The surface covered by this antibody Fv is mainly a helix near the C-terminus, together with a neighbouring strand, of the thioredoxin-like [2Fe-2S] ferredoxin from Thermosipho. All structures and binding effects here are computed rather than measured, and may be mistaken.

Target sequence: MNNLKKINVEICVGTACHLMGSNALVNMVETLSDEVKKHLNFKYSLCFGDCNKGHTPPIVRVNDTTYTSVTPEKLREIIFSCLEEIK

Starting binder: VH: QVQLVQSGGGLVQPGGSLRVSCAASGFTLSEKIMDWVRQAPGKGFEWVGRSYGKFAAYTTEYAASVRGRFTISRHTSEDLLYLELNTVKTEDTAVYFCARPNSNRKRGYPSPSGLDIWGQGTMVTVSS VL: DIQMTQSPSSVSASVGDRVIITCRASQGINSELAWYQQKPGRAPRLLIYDASSLQSGVPSRFSGRGSGTEFTLTINSLQPEDFATYYCQQGDNLPLTFGGGTKVEIK

A model of the two together, with the target as the first chain:
Amino acid sequence: MNNLKKINVEICVGTACHLMGSNALVNMVETLSDEVKKHLNFKYSLCFGDCNKGHTPPIVRVNDTTYTSVTPEKLREIIFSCLEEIK
Amino acid sequence: QVQLVQSGGGLVQPGGSLRVSCAASGFTLSEKIMDWVRQAPGKGFEWVGRSYGKFAAYTTEYAASVRGRFTISRHTSEDLLYLELNTVKTEDTAVYFCARPNSNRKRGYPSPSGLDIWGQGTMVTVSS
Amino acid sequence: DIQMTQSPSSVSASVGDRVIITCRASQGINSELAWYQQKPGRAPRLLIYDASSLQSGVPSRFSGRGSGTEFTLTINSLQPEDFATYYCQQGDNLPLTFGGGTKVEIK
């Protein structure tokens, strides 16, 4: 069994995040190469609870870090930066 | 020791082409994010572009001012990073640095908020 | 692009002085901020990363503070080797962007 370290990517798809464009984040992740995707554990979440803390959607959690106001370009940068830590 | 040693550069006419090279030692270049940053004489810094490592398929990003004209590439078996400057303009005159974003965040993800290793710089002069 | 506004543009100071340099971001960058020292003809030297973390080998008289949009670099007791130009840099979003610099010069 190959024990690849994976990056946990959780995208909020609750109503506020959906209205603010979380679908574009999902589409961007789906366009990543298979080489990148094999290092991702991709999940949806309906609510992280962060909207009530004044955070601006869309909200994404990568590993244990929560990001707000996430654009497709920002999420891509986060994922590619985290890949440096796979090794 | 970890270091970046640069070569190339020099004088080039507007519209011309030139390559700057960056040799890495003390770490595995293919696995690391690498940036190019430039400094015009007597001025501050402008980020030029980024090359991600092999797990991100060596994906590159460029500043708008150079996109379509400059190319970042690597010679993976030789631990070399390249910046190819094409269709140069006088405003491209600068010292060009290769630099490595640090990955020493206390939490479990890298933060490229600091460039911890810099090459010595390579002067590129675009003069008509 | 995130604009970084650095102040002052220069400061005249004496050895032993406390020097404070301010950097403001046009939008929140969390703690994704670095400080550099540069002497003429040389590459920059990283001093502070993640707003407040001291880079290895940097004297403890340098400290960084801030989060969000406002950040400071403090040199608590200026030494002769500290006369240089200082730059902040945000790393939250590409393109990476730098402040305009602060020249610290002898009074």

Numbering is sequential along each chain, and binder residues are marked heavy or light. Initially, heavy Y52, A56 and T59 surround target F80, heavy I33 rests on target S81 and E84, and heavy Y109 lies against the strand. Each candidate is compared with its parent, the best design so far.

The first candidate swaps Y to K at heavy position 52, Y to Q at 109 and P to R at 110. Its predicted affinity is far lower than the parent's. The original rings cover target F80, T65, Y67, S81 and C82, which flexible polar side chains may do poorly, but no reliable pose emerges to confirm this.

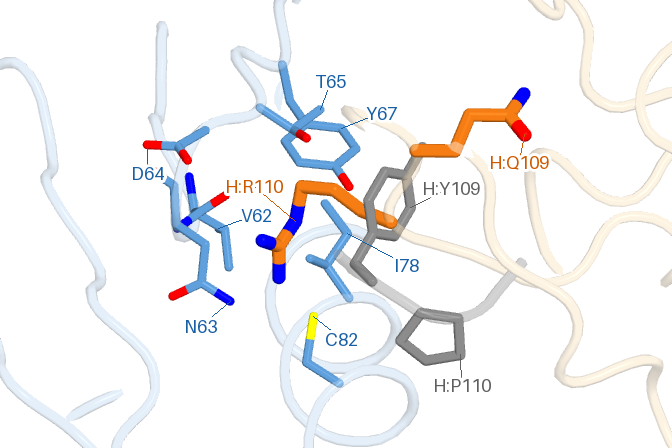
Heavy P to R at 110 and Y to Q at 109, laid onto the parent's pose near target T65, Y67 and C82, with old side chains gray, new ones orange and target residues blue. Here and below, any dashes link polar atoms that lie close in one sampled model; some don't hold up in repeat predictions, and the text doesn't count them.

Assuming the binder acquires only P to H at heavy position 110, the complex is expected to be more stable. The proline sits against target S81 and C82, whereas the histidine makes a backbone hydrogen bond to target Y67. Removing proline's constraint may help the loop meet the strand. This candidate becomes the parent.

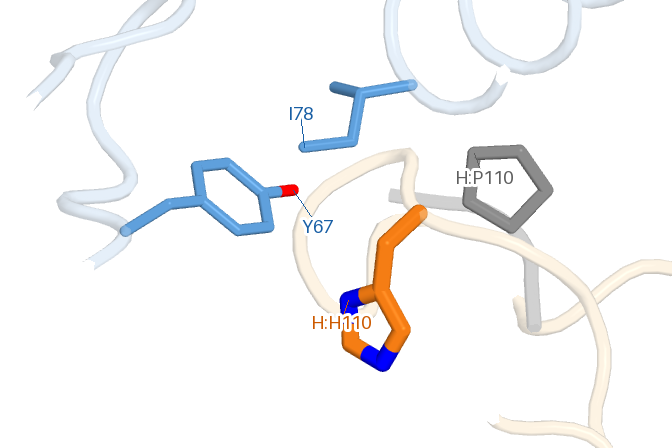
Heavy P to H at 110 near target Y67 and I78, with the old binder laid onto the new pose.

Carrying E to D at heavy position 31, F to Y at 55 and S to T at 111, the binder is improved in predicted binding. The first two positions keep their contacts. Heavy S111 only grazes target S81, but threonine, with its extra methyl group, settles against target E77 and I78. Heavy R50 also gains a salt bridge to target E77. Closer packing plausibly helps, though no swap is isolated, and all three are carried forward.

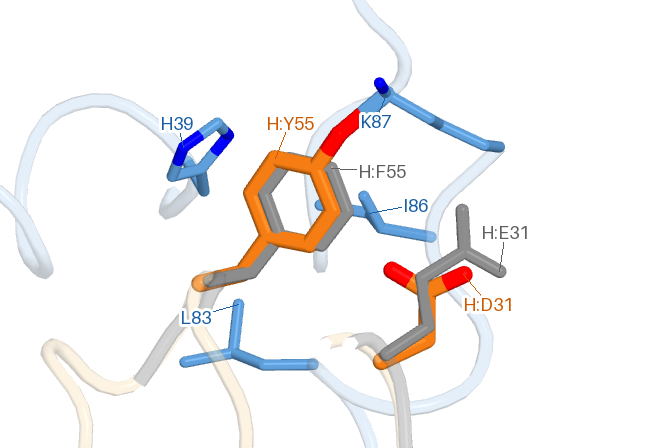
Heavy F to Y at 55 and E to D at 31, with target H39, L83, I86 and K87.

With A to V at heavy position 56, A to P at 57 and S to L at 103, modelled affinity seems far lower. In the parent, heavy A56 fits against target F80 and heavy S103 hydrogen-bonds to target E85. Valine could crowd the ring, proline restricts the backbone and leucine lacks a hydroxyl, but the candidate's pose is too uncertain to distinguish these causes.

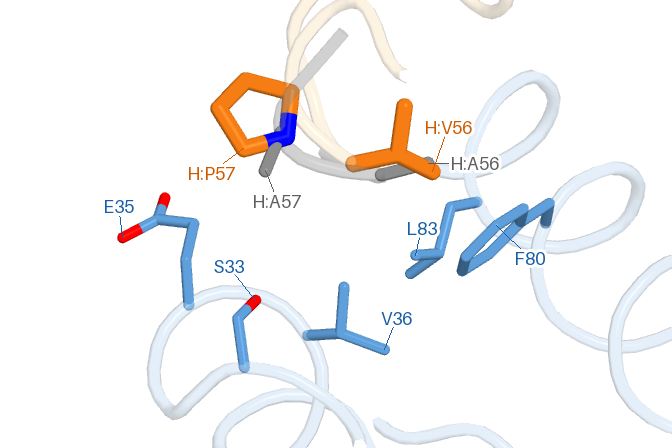
Heavy A to V at 56 and A to P at 57, with target S33, V36 and F80.

If the binder takes K to P at heavy position 54, the complex is predicted to be much less stable. Neither residue touches the target consistently. Elsewhere, heavy K32 leaves target E84 while heavy Y109 closes on target T65. The harm is probably indirect, perhaps through the shape of heavy CDR2.

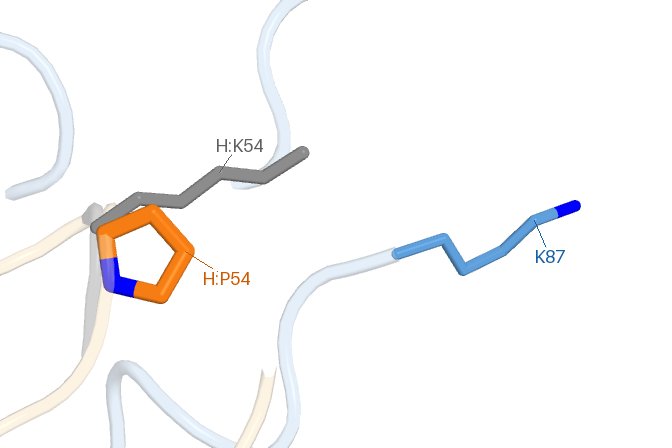
Heavy K to P at 54, with target K87.

Bearing D to R at heavy position 31, I to P at 33 and Y to R at 109, the binder is greatly impaired in computed binding. Both arginines merely brush the target, like the residues they replace. Heavy position 33 loses its packing on target S81 and its backbone hydrogen bond to target E84. Proline has no amide hydrogen to donate, making it a reasonable but unproven suspect.

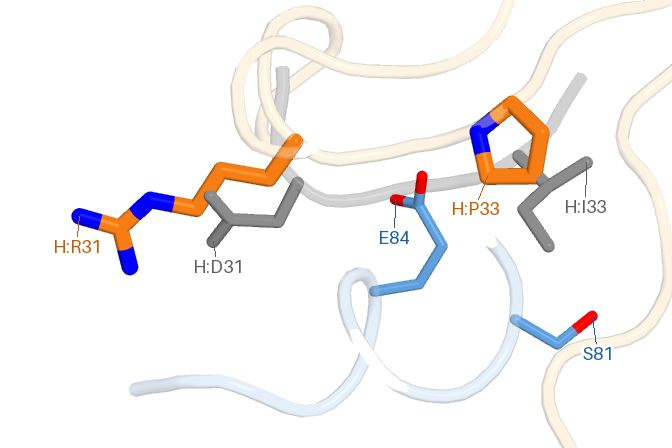
Heavy I to P at 33 and D to R at 31, with target S81 and E84.

For D to G at light position 92, predicted affinity appears about the same as the parent's. The backbone hydrogen bond to target K74 survives, and light E32 takes over the salt bridge to that lysine, which may explain why the aspartate is dispensable. The parent stays.

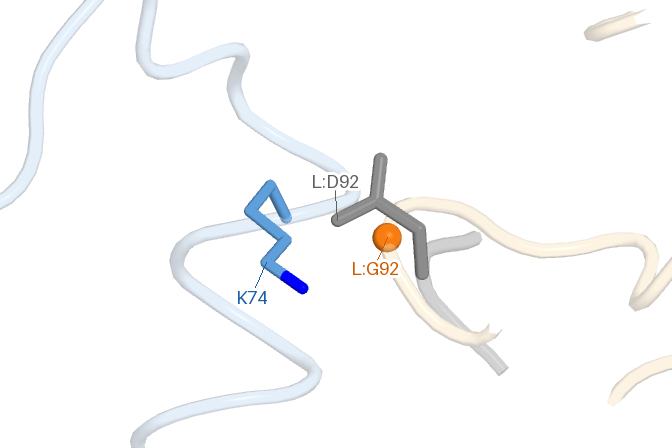
Light D to G at 92, with target K74.

Should the binder acquire Y to G at heavy position 55, R to K at 105 and G to P at 108, the complex is expected to be far less stable. In the parent, these positions respectively lean on target H39 and I86, pair with target E85 and hydrogen-bond through the backbone to target T65. Any of these could suffer, but the candidate cannot be placed with confidence.

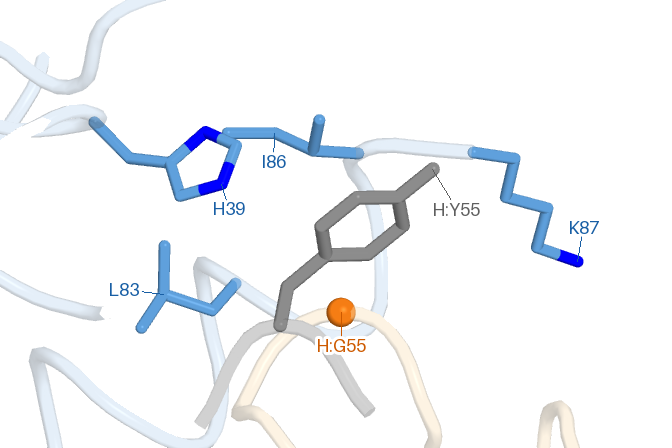
Heavy Y to G at 55, with target H39, L83, I86 and K87.

Carrying S to F at heavy position 103, P to F at heavy 112 and D to G at light 92, the binder shows improved predicted binding. The pose shifts, and heavy position 103 trades a hydrogen bond to target E85 for ring packing against target E77 and S81. Heavy F112 makes only glancing contact, as the proline does, and light G92 retains the backbone bond to target K74. Broader coverage of the helix may contribute, though the credit cannot be divided. All three swaps enter the parent.

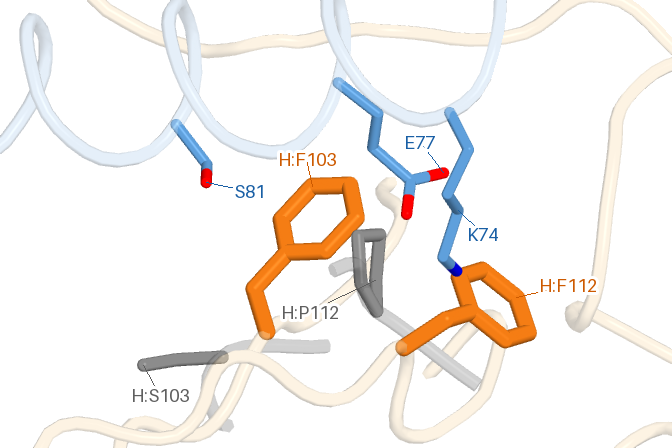
Heavy S to F at 103 and P to F at 112 near target K74, E77 and S81, with the old binder laid onto the new pose.

The next candidate swaps D to G at heavy position 31, I to T at 33 and Y to F at 52. Its computed affinity is far lower. Heavy F52 keeps the tyrosine's contacts with target R76, E77 and F80. Heavy T33 hydrogen-bonds to target E84 but gives up isoleucine's packing on target S81 and E84, suggesting that polar bonding may not replace nonpolar bulk here.

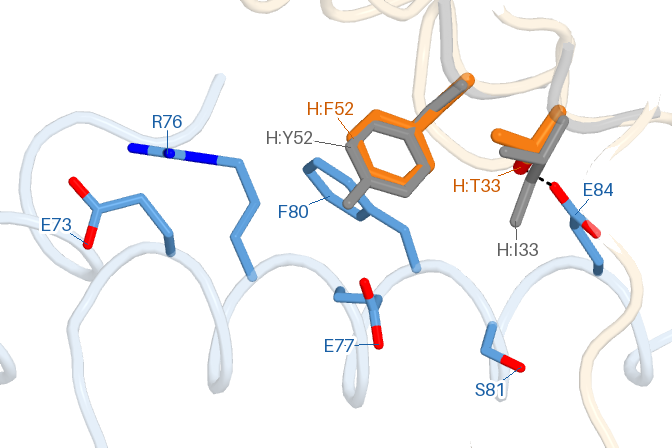
Heavy Y to F at 52 and I to T at 33, with target R76, E77, F80, S81 and E84.

Given R to Q at heavy position 107, the modelled complex is about as stable as before. Either side chain only skims target T65, so the charge seems to matter little. The swap is not kept.

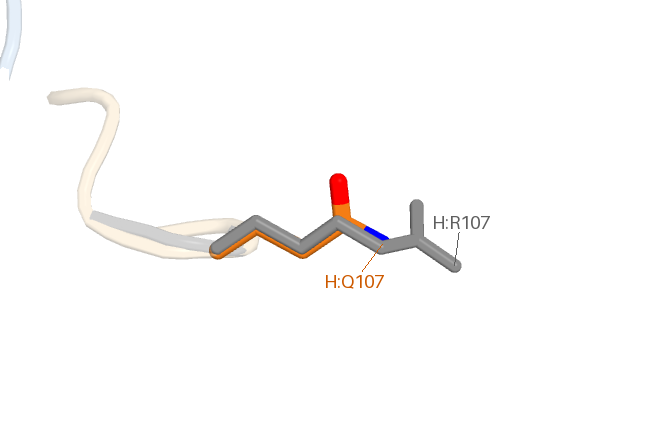
Heavy R to Q at 107, with no target residue near enough to draw.

With R to Y at heavy position 50, Y to R at 52 and Y to F at 55, the binder is severely impaired in predicted binding. The swaps remove the charge that pairs with target E77 and the ring that covers target F80. Both losses could matter, although no dependable pose shows what replaces them.

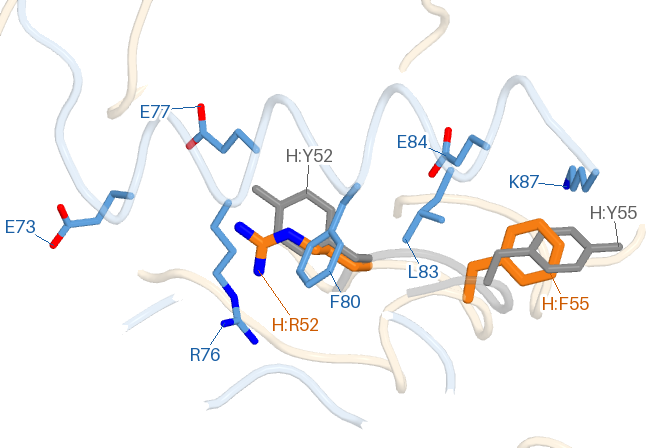
Heavy Y to F at 55 and Y to R at 52, with target R76, E77, F80 and K87.

After H to P at heavy position 110, E to W at light 32 and N to R at light 93, expected affinity is far below the parent's. The proline returns to target S81 and C82, forfeiting histidine's hydrogen bonds to target Y67, E77 and S81. The light chain loses its salt bridge to target K74 and its hydrogen bond to target T71. This agrees with the earlier benefit of histidine alone, though the light swaps may add to the cost.

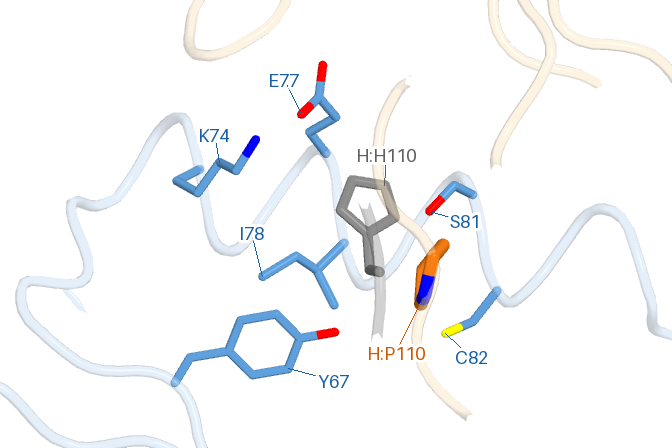
Heavy H to P at 110, with target Y67, E77, I78, S81 and C82.

Assuming D to Y at heavy position 31, I to L at heavy 33 and E to G at light 32, the complex is predicted to be much less stable. Heavy Y31 remains peripheral. Leucine preserves isoleucine's packing but not its backbone bond to target E84, and glycine abandons the salt bridge to target K74. Either loss might contribute.

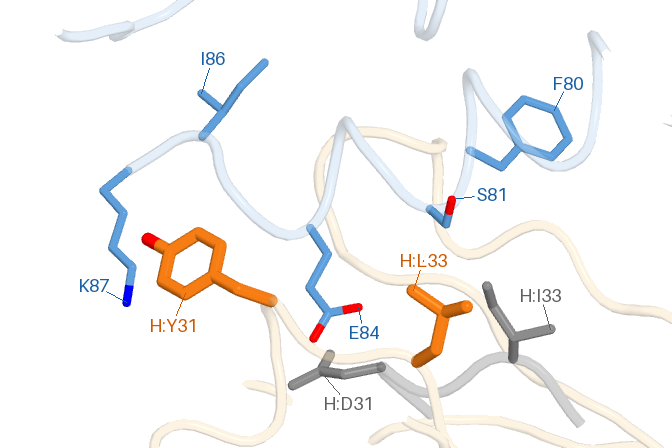
Heavy I to L at 33 and D to Y at 31, with target S81, E84 and I86.

Carrying Y to R at heavy position 55, R to K at heavy 105 and E to D at light 32, the binder is impaired in modelled binding. Heavy R55 adds contacts with target L83 and I86. However, heavy K105 loses arginine's hold on target S81, C82 and E85, and the shorter light D32 scarcely reaches target K74. Conserving charge apparently does not ensure the necessary reach and geometry.

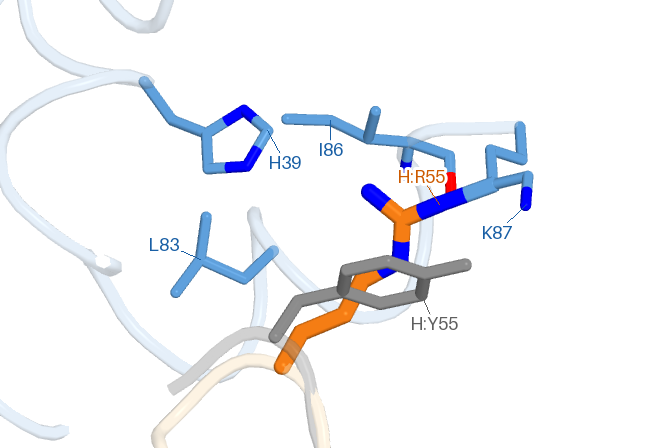
Heavy Y to R at 55, with target H39, L83, I86 and K87.

Another candidate swaps Y to H at heavy position 52, Y to F at heavy 55 and G to A at light 92. Its predicted affinity is far lower. The smaller histidine might cover target R76, E77 and F80 less well, and alanine might disturb the backbone bond to target K74, but without a trustworthy pose the cause remains open.

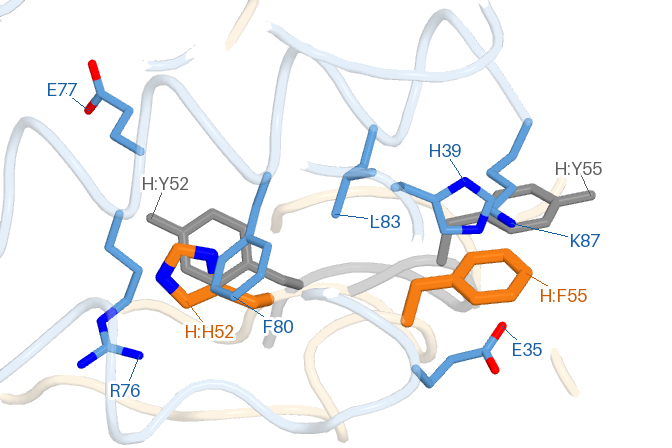
Heavy Y to F at 55 and Y to H at 52, with target H39, R76, E77, F80 and K87.

The best design overall is the ninth candidate. Its heavy chain carries E to D at 31, F to Y at 55, S to F at 103, P to H at 110, S to T at 111 and P to F at 112, and its light chain D to G at 92. It is predicted to bind far better than the start, with moderate confidence in the interface.

Final binder: VH: QVQLVQSGGGLVQPGGSLRVSCAASGFTLSDKIMDWVRQAPGKGFEWVGRSYGKYAAYTTEYAASVRGRFTISRHTSEDLLYLELNTVKTEDTAVYFCARPNFNRKRGYHTFSGLDIWGQGTMVTVSS VL: DIQMTQSPSSVSASVGDRVIITCRASQGINSELAWYQQKPGRAPRLLIYDASSLQSGVPSRFSGRGSGTEFTLTINSLQPEDFATYYCQQGGNLPLTFGGGTKVEIK

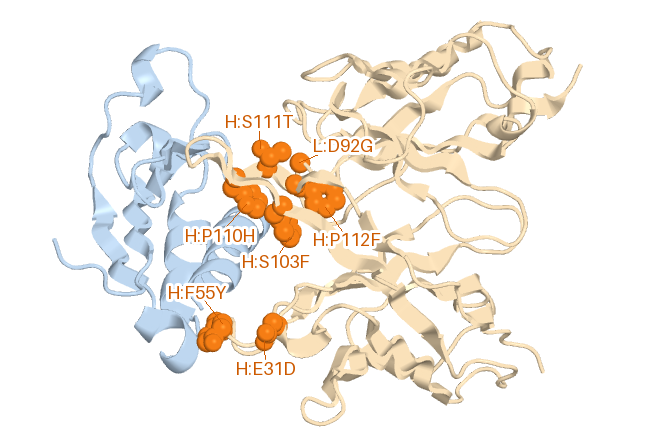
The whole final complex, with the target pale blue, the binder pale orange and side chains that differ from the start as orange spheres.

The predictions favor a binder that grips helix and strand together. The clearest preference is histidine over proline at heavy 110, linking target Y67 with target E77 and S81, while heavy G108 and Y109 line the strand. Evidence from combined swaps favors tyrosine at heavy 52 and a small residue at heavy 56 around target F80, isoleucine at heavy 33 against target S81 and E84, and phenylalanine at heavy 103 along the helix. It also favors charged partners with enough reach: heavy R50 for target E77, heavy R105 for target E85 and light E32 for target K74.

Heavy 107 tolerates glutamine, and light 92 appears to need only its backbone. The predictions disfavor proline at heavy 54 and, less certainly, new prolines elsewhere in the heavy loops, replacements of heavy I33 or Y52, and shortened salt-bridge partners.